# Reading a minibinder interface through its substitutions

The starting design is a helical minibinder of 86 residues, modeled against a bacterial 2,3,4,5-tetrahydropyridine-2,6-dicarboxylate N-acetyltransferase.

Target: MIRADLNSIEIGSFTNIQDLSVLHVETSHPMKIGSHVSVGHRAILHGCTIEDKVLIGMGAIIMNGAKIGEGSVIGAGALVTENAVIPPRSLVIGFPGKIRRNVSDEELAQIESAAKSYAETAMGYFEA

Starting binder: GEDDKEVVREVIEELRKLGFYGLALQFAISFELALEGDKKLFIRFLRKIIKNVPLSSSLRRRLRRVLKAVEKAKSKREIRRIFGLA

Folding the sequences together gives this model.
Amino acid sequence: MIRADLNSIEIGSFTNIQDLSVLHVETSHPMKIGSHVSVGHRAILHGCTIEDKVLIGMGAIIMNGAKIGEGSVIGAGALVTENAVIPPRSLVIGFPGKIRRNVSDEELAQIESAAKSYAETAMGYFEA
Amino acid sequence: GEDDKEVVREVIEELRKLGFYGLALQFAISFELALEGDKKLFIRFLRKIIKNVPLSSSLRRRLRRVLKAVEKAKSKREIRRIFGLA
């Protein structure tokens, strides 16, 4: 579900939002989601900024004012608290989320492949 | 043992061949967490993969054995022993 009735939501190219995920904004927190982002099933994104090539694990929660740096992975079920600033290439795990380590070049390539593959699958489904 | 670690690698490769790159990455991360003692996500992903991914019968059976062993493990050390690690 996408709720943008109080502010804006911007989403870049090759970005996928998987089923049962909620994108919501409030008056002082617009949402901007970059390109090549994959948002896993049942995620909740609320008034946050997500840079390019980020993977949001299934069931993750991203709170108002949070900023997720390029190439980062938010682990399944993790909580990114209000106004948190996650540096680029960070692996964040837990409830509440903690930076565990950097994202490797190999993992970044997998993030890009996930976004690209999902877009290709969606186009095939739509055409069929 | 080492055979069980190889099952995990084989599943990751199969997920990539099927185009499930996001799931493969999340599963690999969940395995890393399990080896550190936090097995909950790994078990969740094991069950999801066994149920929903078209693995070969042999690989699926081997993965079920991994699941059962991990479910019984009660410590980081027990989990690591399943995979032939210290």

The binder's second helix supplies most of the contacts, lying across target strand residues L91, I93, R100 and R101 and the helix bearing E107 and Q110. Its third helix meets target loop residues M58 and A76. All structures here are models, so every effect on binding is a prediction, not a measurement.

Each variant is compared with the parent, the best design so far. Substitutions always refer to the binder.

## 1. I29F + E32N

In the second helix, I29 rests against target L91, while E32 pairs with target R101 near the like-charged E107. What happens with a larger hydrophobe and a neutral amide?

Prediction: The variant comes out far behind, with no reliable placement on the target. Crowding or the loss of a charge pair could be responsible.

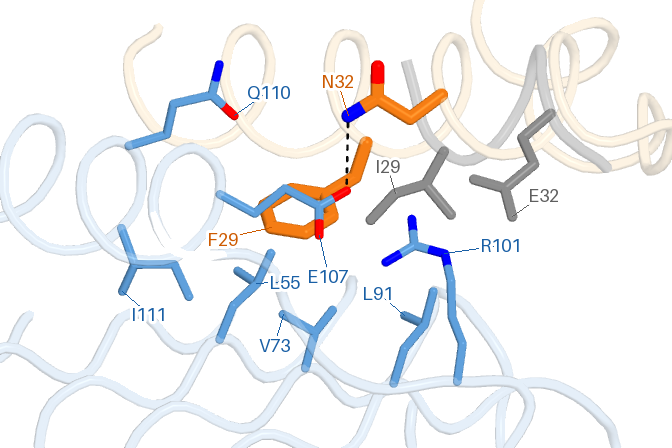
I29F + E32N near target L91, R101 and E107, with old side chains gray, new ones orange and target residues blue. Throughout, dashed lines are the polar contacts of just the one model drawn; only those that persist from model to model count as bonds in the text.

## 2. Q26E + E36D

On the same helix, Q26 touches target L55 and hydrogen-bonds to the M58 backbone, and E36 forms a salt bridge with target R100. How does adding one acid and shortening another play out?

Prediction: It comes out ahead and becomes the parent. E26 keeps its contacts and adds target G57. D36 holds R100, which binder E32 and L33 now also engage. The shorter acid may let these neighbors gather around the arginine, though either substitution could supply the gain.

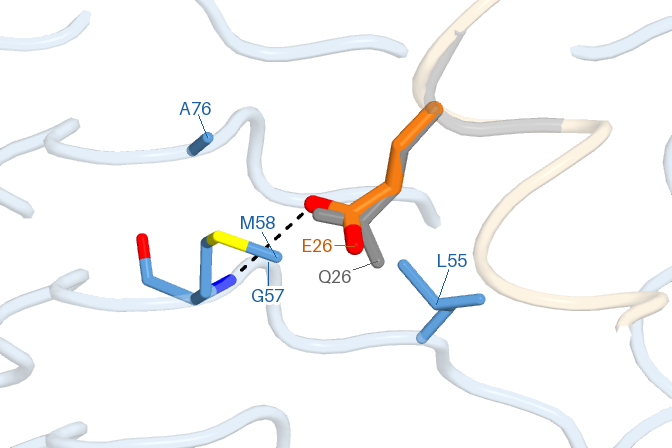
Q26E with target L55, G57, M58 and A76.

## 3. G19E + L25F

G19, in a loop, hydrogen-bonds through its backbone to target S117. L25, in the second helix, leans on target E107 and Q110. Are larger residues welcome?

Prediction: This pair falls far behind. E19 bonds to S117 and F25 adds target L55, V73 and I111, but binder L33 loses R100 and binder K48 loses M58. Extra bulk may unsettle the fit elsewhere.

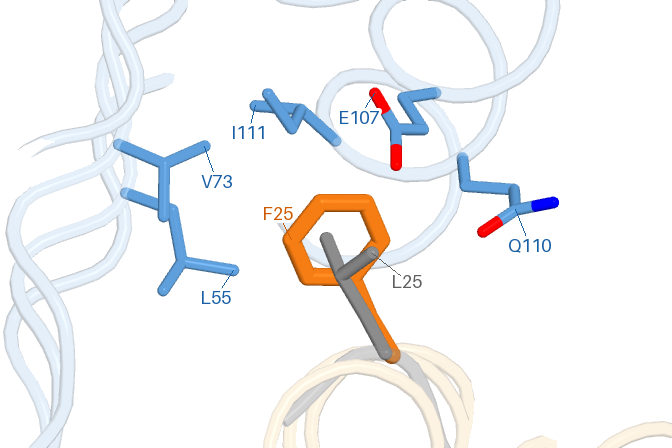
L25F among target L55, V73, E107, Q110 and I111.

## 4. L25R + E32Y

L25 lies beside target E107, and E32 now bridges target R100 and R101. Can an arginine and a tyrosine take over?

Prediction: The variant lands far behind, and its binding position is uncertain. Removing an acid from two arginines while adding positive charge nearby is a plausible cause.

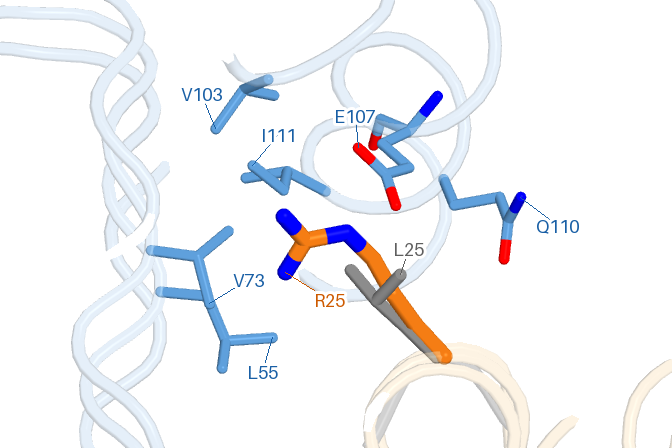
L25R near target V73, E107 and Q110, with the variant overlaid on the parent's pose.

## 5. R16L + E26N

R16, in the first helix, hydrogen-bonds to target Q110, while E26 meets the target's L55–M58 loop. What do leucine and a shorter amide offer?

Prediction: They come out far behind, without a trustworthy docked structure. Leucine's side chain cannot hydrogen-bond, and asparagine may fall short of the M58 backbone.

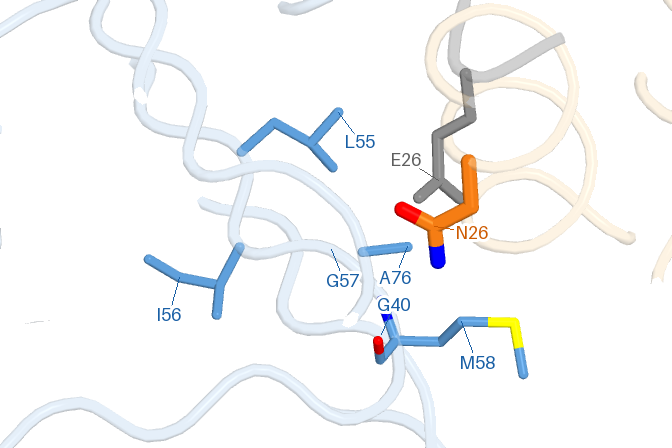
E26N beside target L55, G57 and M58.

## 6. G19Q + D36Y

G19 bonds to target S117 and D36 to target R100. Do larger neutral residues suit these partners?

Prediction: The variant ends up behind. Q19 only grazes S117, Y36 finds no lasting partner, and binder E32 and L33 lose their links to R100. The acid at 36 may help organize that cluster.

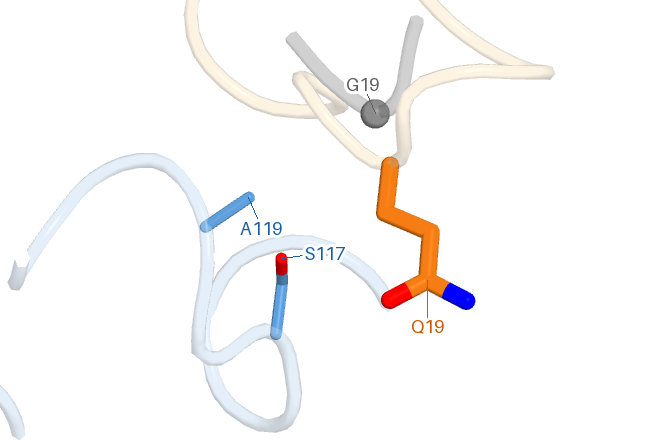
G19Q near target S117 and A119.

## 7. I29M + F45Q

I29 contacts target L91, and F45, in the third helix, covers target M58 and A76. What if one becomes flexible and the other polar?

Prediction: Far behind the parent, this variant has no dependable binding arrangement. Both changes may erode close nonpolar packing.

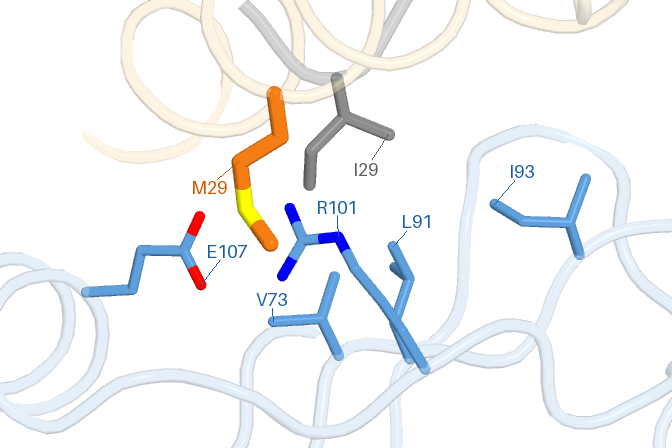
I29M near target V73, L91 and I93.

## 8. R16E + G22Y

R16 bonds to target Q110, and G22, early in the second helix, brushes target L55 and A114. What follows from a charge reversal and a new ring?

Prediction: The design drops far behind. E16 still bonds to Q110. Y22 meets target S38, G40 and L55 and bonds to the I56 and M58 backbones, while binder E26 loses L55. The ring may compete for space with E26.

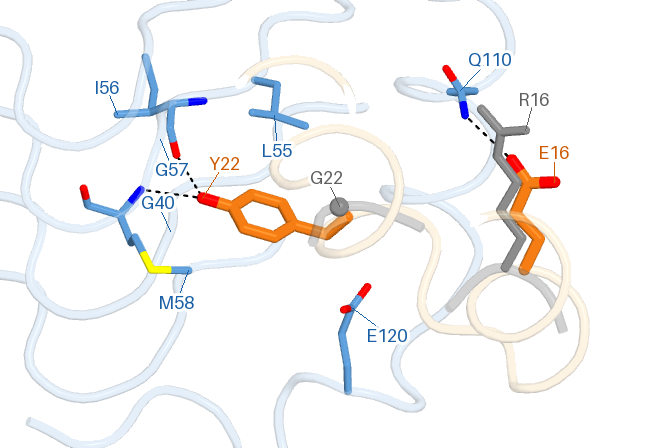
G22Y + R16E with target G40, L55, I56, M58 and Q110.

## 9. G22A + I29T

G22 sits lightly against target L55 and A114, and I29 against target L91. Do modest changes in size matter?

Prediction: The pair comes out far behind. Both keep their partners, but the binder shifts. Its R16 gains a salt bridge to target E106, while Y21, E26 and L33 lose target S117, L55 and R100, respectively. An added methyl at 22 or polarity at 29 may disturb the seating.

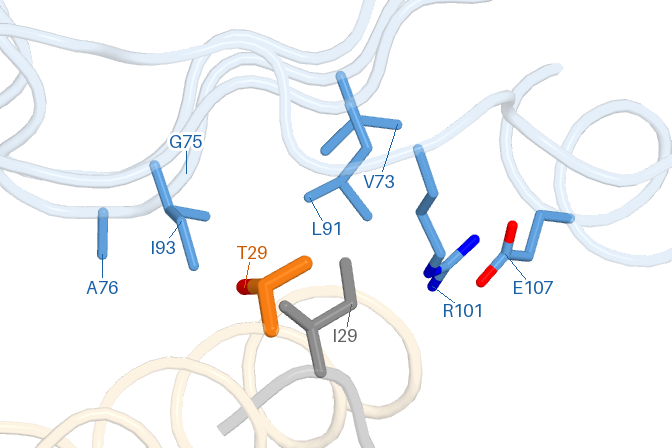
I29T near target V73, L91 and I93.

## 10. Y21N + L25F

Y21, at the head of the second helix, lies over target S113, A114 and S117, and L25 meets target E107 and Q110. What if the ring moves from 21 to 25?

Prediction: The result is far behind, and the binder is displaced. N21 touches A114 and bonds to S117 but loses S113, while F25 again spreads to L55, V73 and I111. These contacts may not replace tyrosine's broad face.

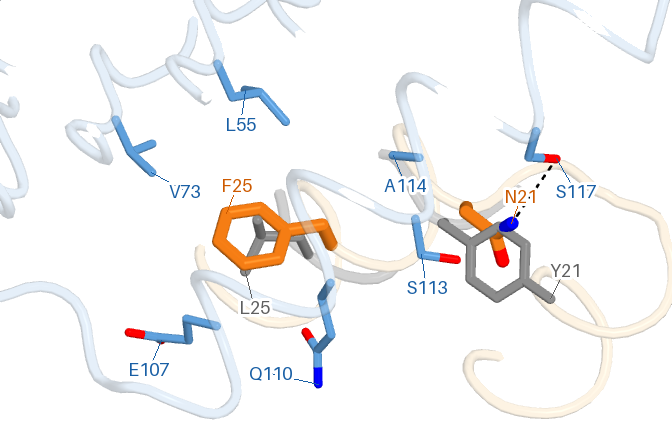
L25F + Y21N with target L55, V73, E107, Q110, A114 and S117.

## 11. R16K + E26L

R16 hydrogen-bonds to target Q110, and E26 to the target M58 backbone. How do lysine and leucine compare?

Prediction: They come out about level, so the parent stays. Both hydrogen bonds disappear, but K16 rests on Q110 and L26 on L55, G57 and M58. Binder L25 gains L55, and binder K48 loses M58. Nonpolar contact may offset the missing bonds.

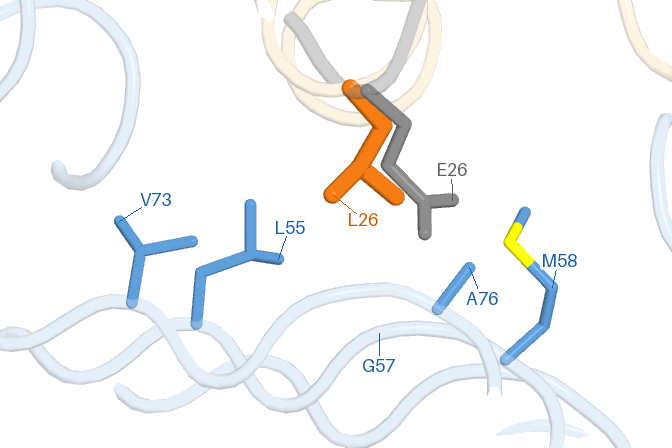
E26L against target L55, G57 and M58.

## 12. Y21D + L25Y

Y21 covers target S113, A114 and S117, and L25 adjoins target E107 and Q110. What does more polarity at both sites bring?

Prediction: The variant finishes far behind, although D21 hydrogen-bonds to both serines and Y25 to E107. Shedding water from these polar groups may cost more than the bonds return, or the ring may fit poorly.

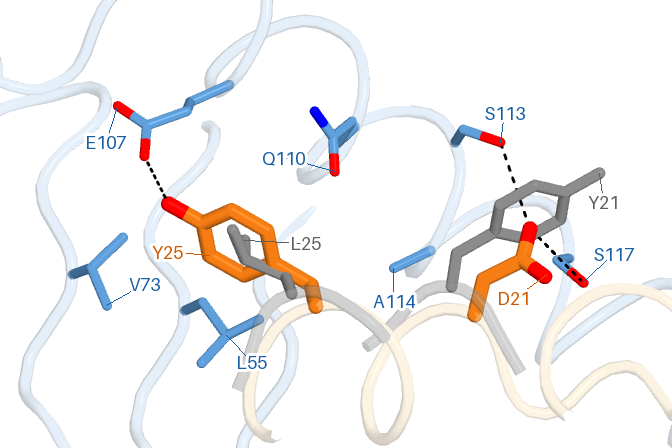
L25Y + Y21D with target V73, E107, Q110, S113 and S117.

## 13. R9E + R44M

Neither R9, in the first helix, nor R44, in the third, contacts the target consistently. Does replacing them matter?

Prediction: The variant comes out ahead and is the new parent. E9 still has no regular partner, but M44 settles against target M58, and binder E32 adds packing against R100. Extending the nonpolar patch is a likely benefit, although the more negative overall charge may also contribute.

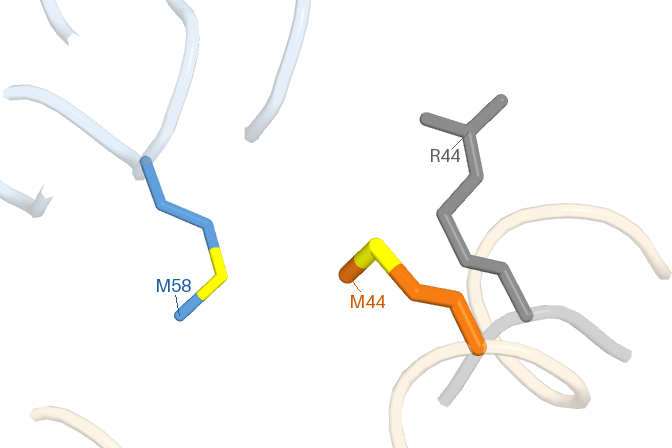
R44M beside target M58.

## 14. L25F + I29V

L25 meets target E107 and Q110, and I29 meets target L91. Can enlarging one be balanced by trimming the other?

Prediction: This combination trails far behind. V29 retains L91 and F25 makes its wider contacts, but binder R16 loses its bond to Q110 and binder E32 its packing against R100. Every F25 variant has fared poorly, suggesting excess bulk, though none tests it alone.

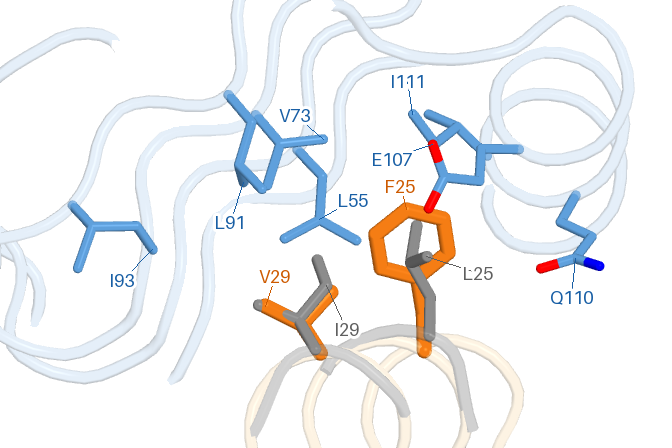
L25F + I29V with target L55, V73, L91, E107 and Q110.

## 15. R16Q + F45M

R16 bonds to target Q110, and F45 spans target M58 and A76. Will glutamine and methionine serve?

Prediction: They come out behind. Q16 scarcely reaches Q110, M45 keeps only M58, and binder M44 loses M58. The phenyl ring may both cover A76 and support its neighbor.

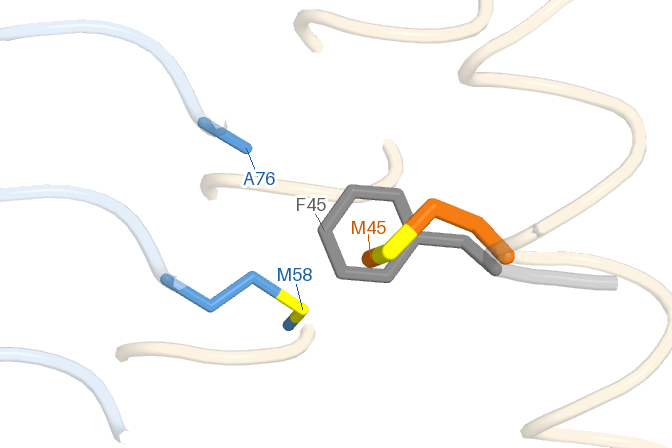
F45M with target M58 and A76.

## 16. E26D + N52W

E26 engages target L55, G57 and M58, while N52, in the third helix, touches target F126. What about a shorter acid and a large aromatic?

Prediction: The variant comes out far behind. D26 merely skims the loop and loses the backbone bond, W52 moves to target Y125, and binder M44 loses M58. Aspartate may be too short for its polar tip to reach, though tryptophan could also be disruptive.

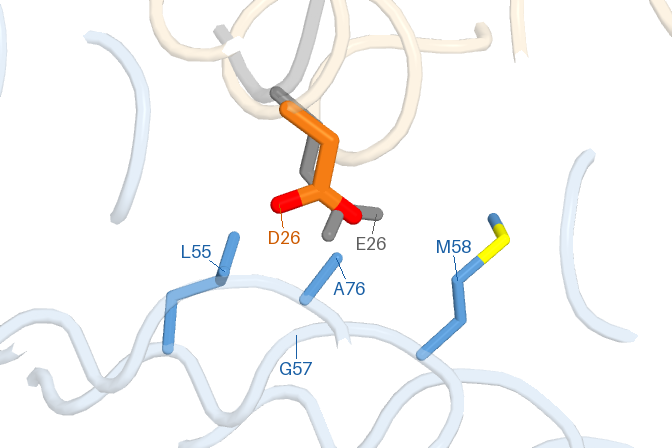
E26D near target L55, G57, M58 and A76.

## The resulting design

The best design is variant 13, carrying R9E + Q26E + E36D + R44M. It comes out far ahead of the start in the prediction, with a confidently modeled interface.

Final binder: GEDDKEVVEEVIEELRKLGFYGLALEFAISFELALDGDKKLFIMFLRKIIKNVPLSSSLRRRLRRVLKAVEKAKSKREIRRIFGLA

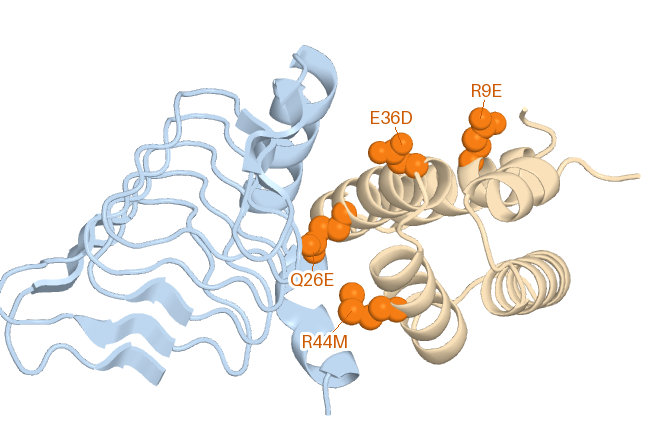
The final complex, with the target pale blue, the binder pale orange and side chains that differ from the start as orange spheres.

## What this target wants

Because the substitutions come in pairs, preferences at single positions are inferences. The predictions favor a second helix with small G22, aromatic Y21 over the target's S113–S117 stretch, and aliphatic L25, I29 and L33 against target E107, L91 and I93. They favor acids at binder 32 and 36 facing target R100 and R101.

Around target M58 and A76, they favor nonpolar L41, M44 and F45, together with glutamate at binder 26, where leucine also appears tolerable. A long basic residue at binder 16 suits target Q110, and G19 offers its backbone to target S117.

The models disfavor rings or arginine at 25, short polar residues at 21 or 26, removing the acids at 32 and 36, and the replacements tried at 19, 22, 29 and 45. Extra contacts at one position bring no predicted gain in several variants that lose contacts elsewhere.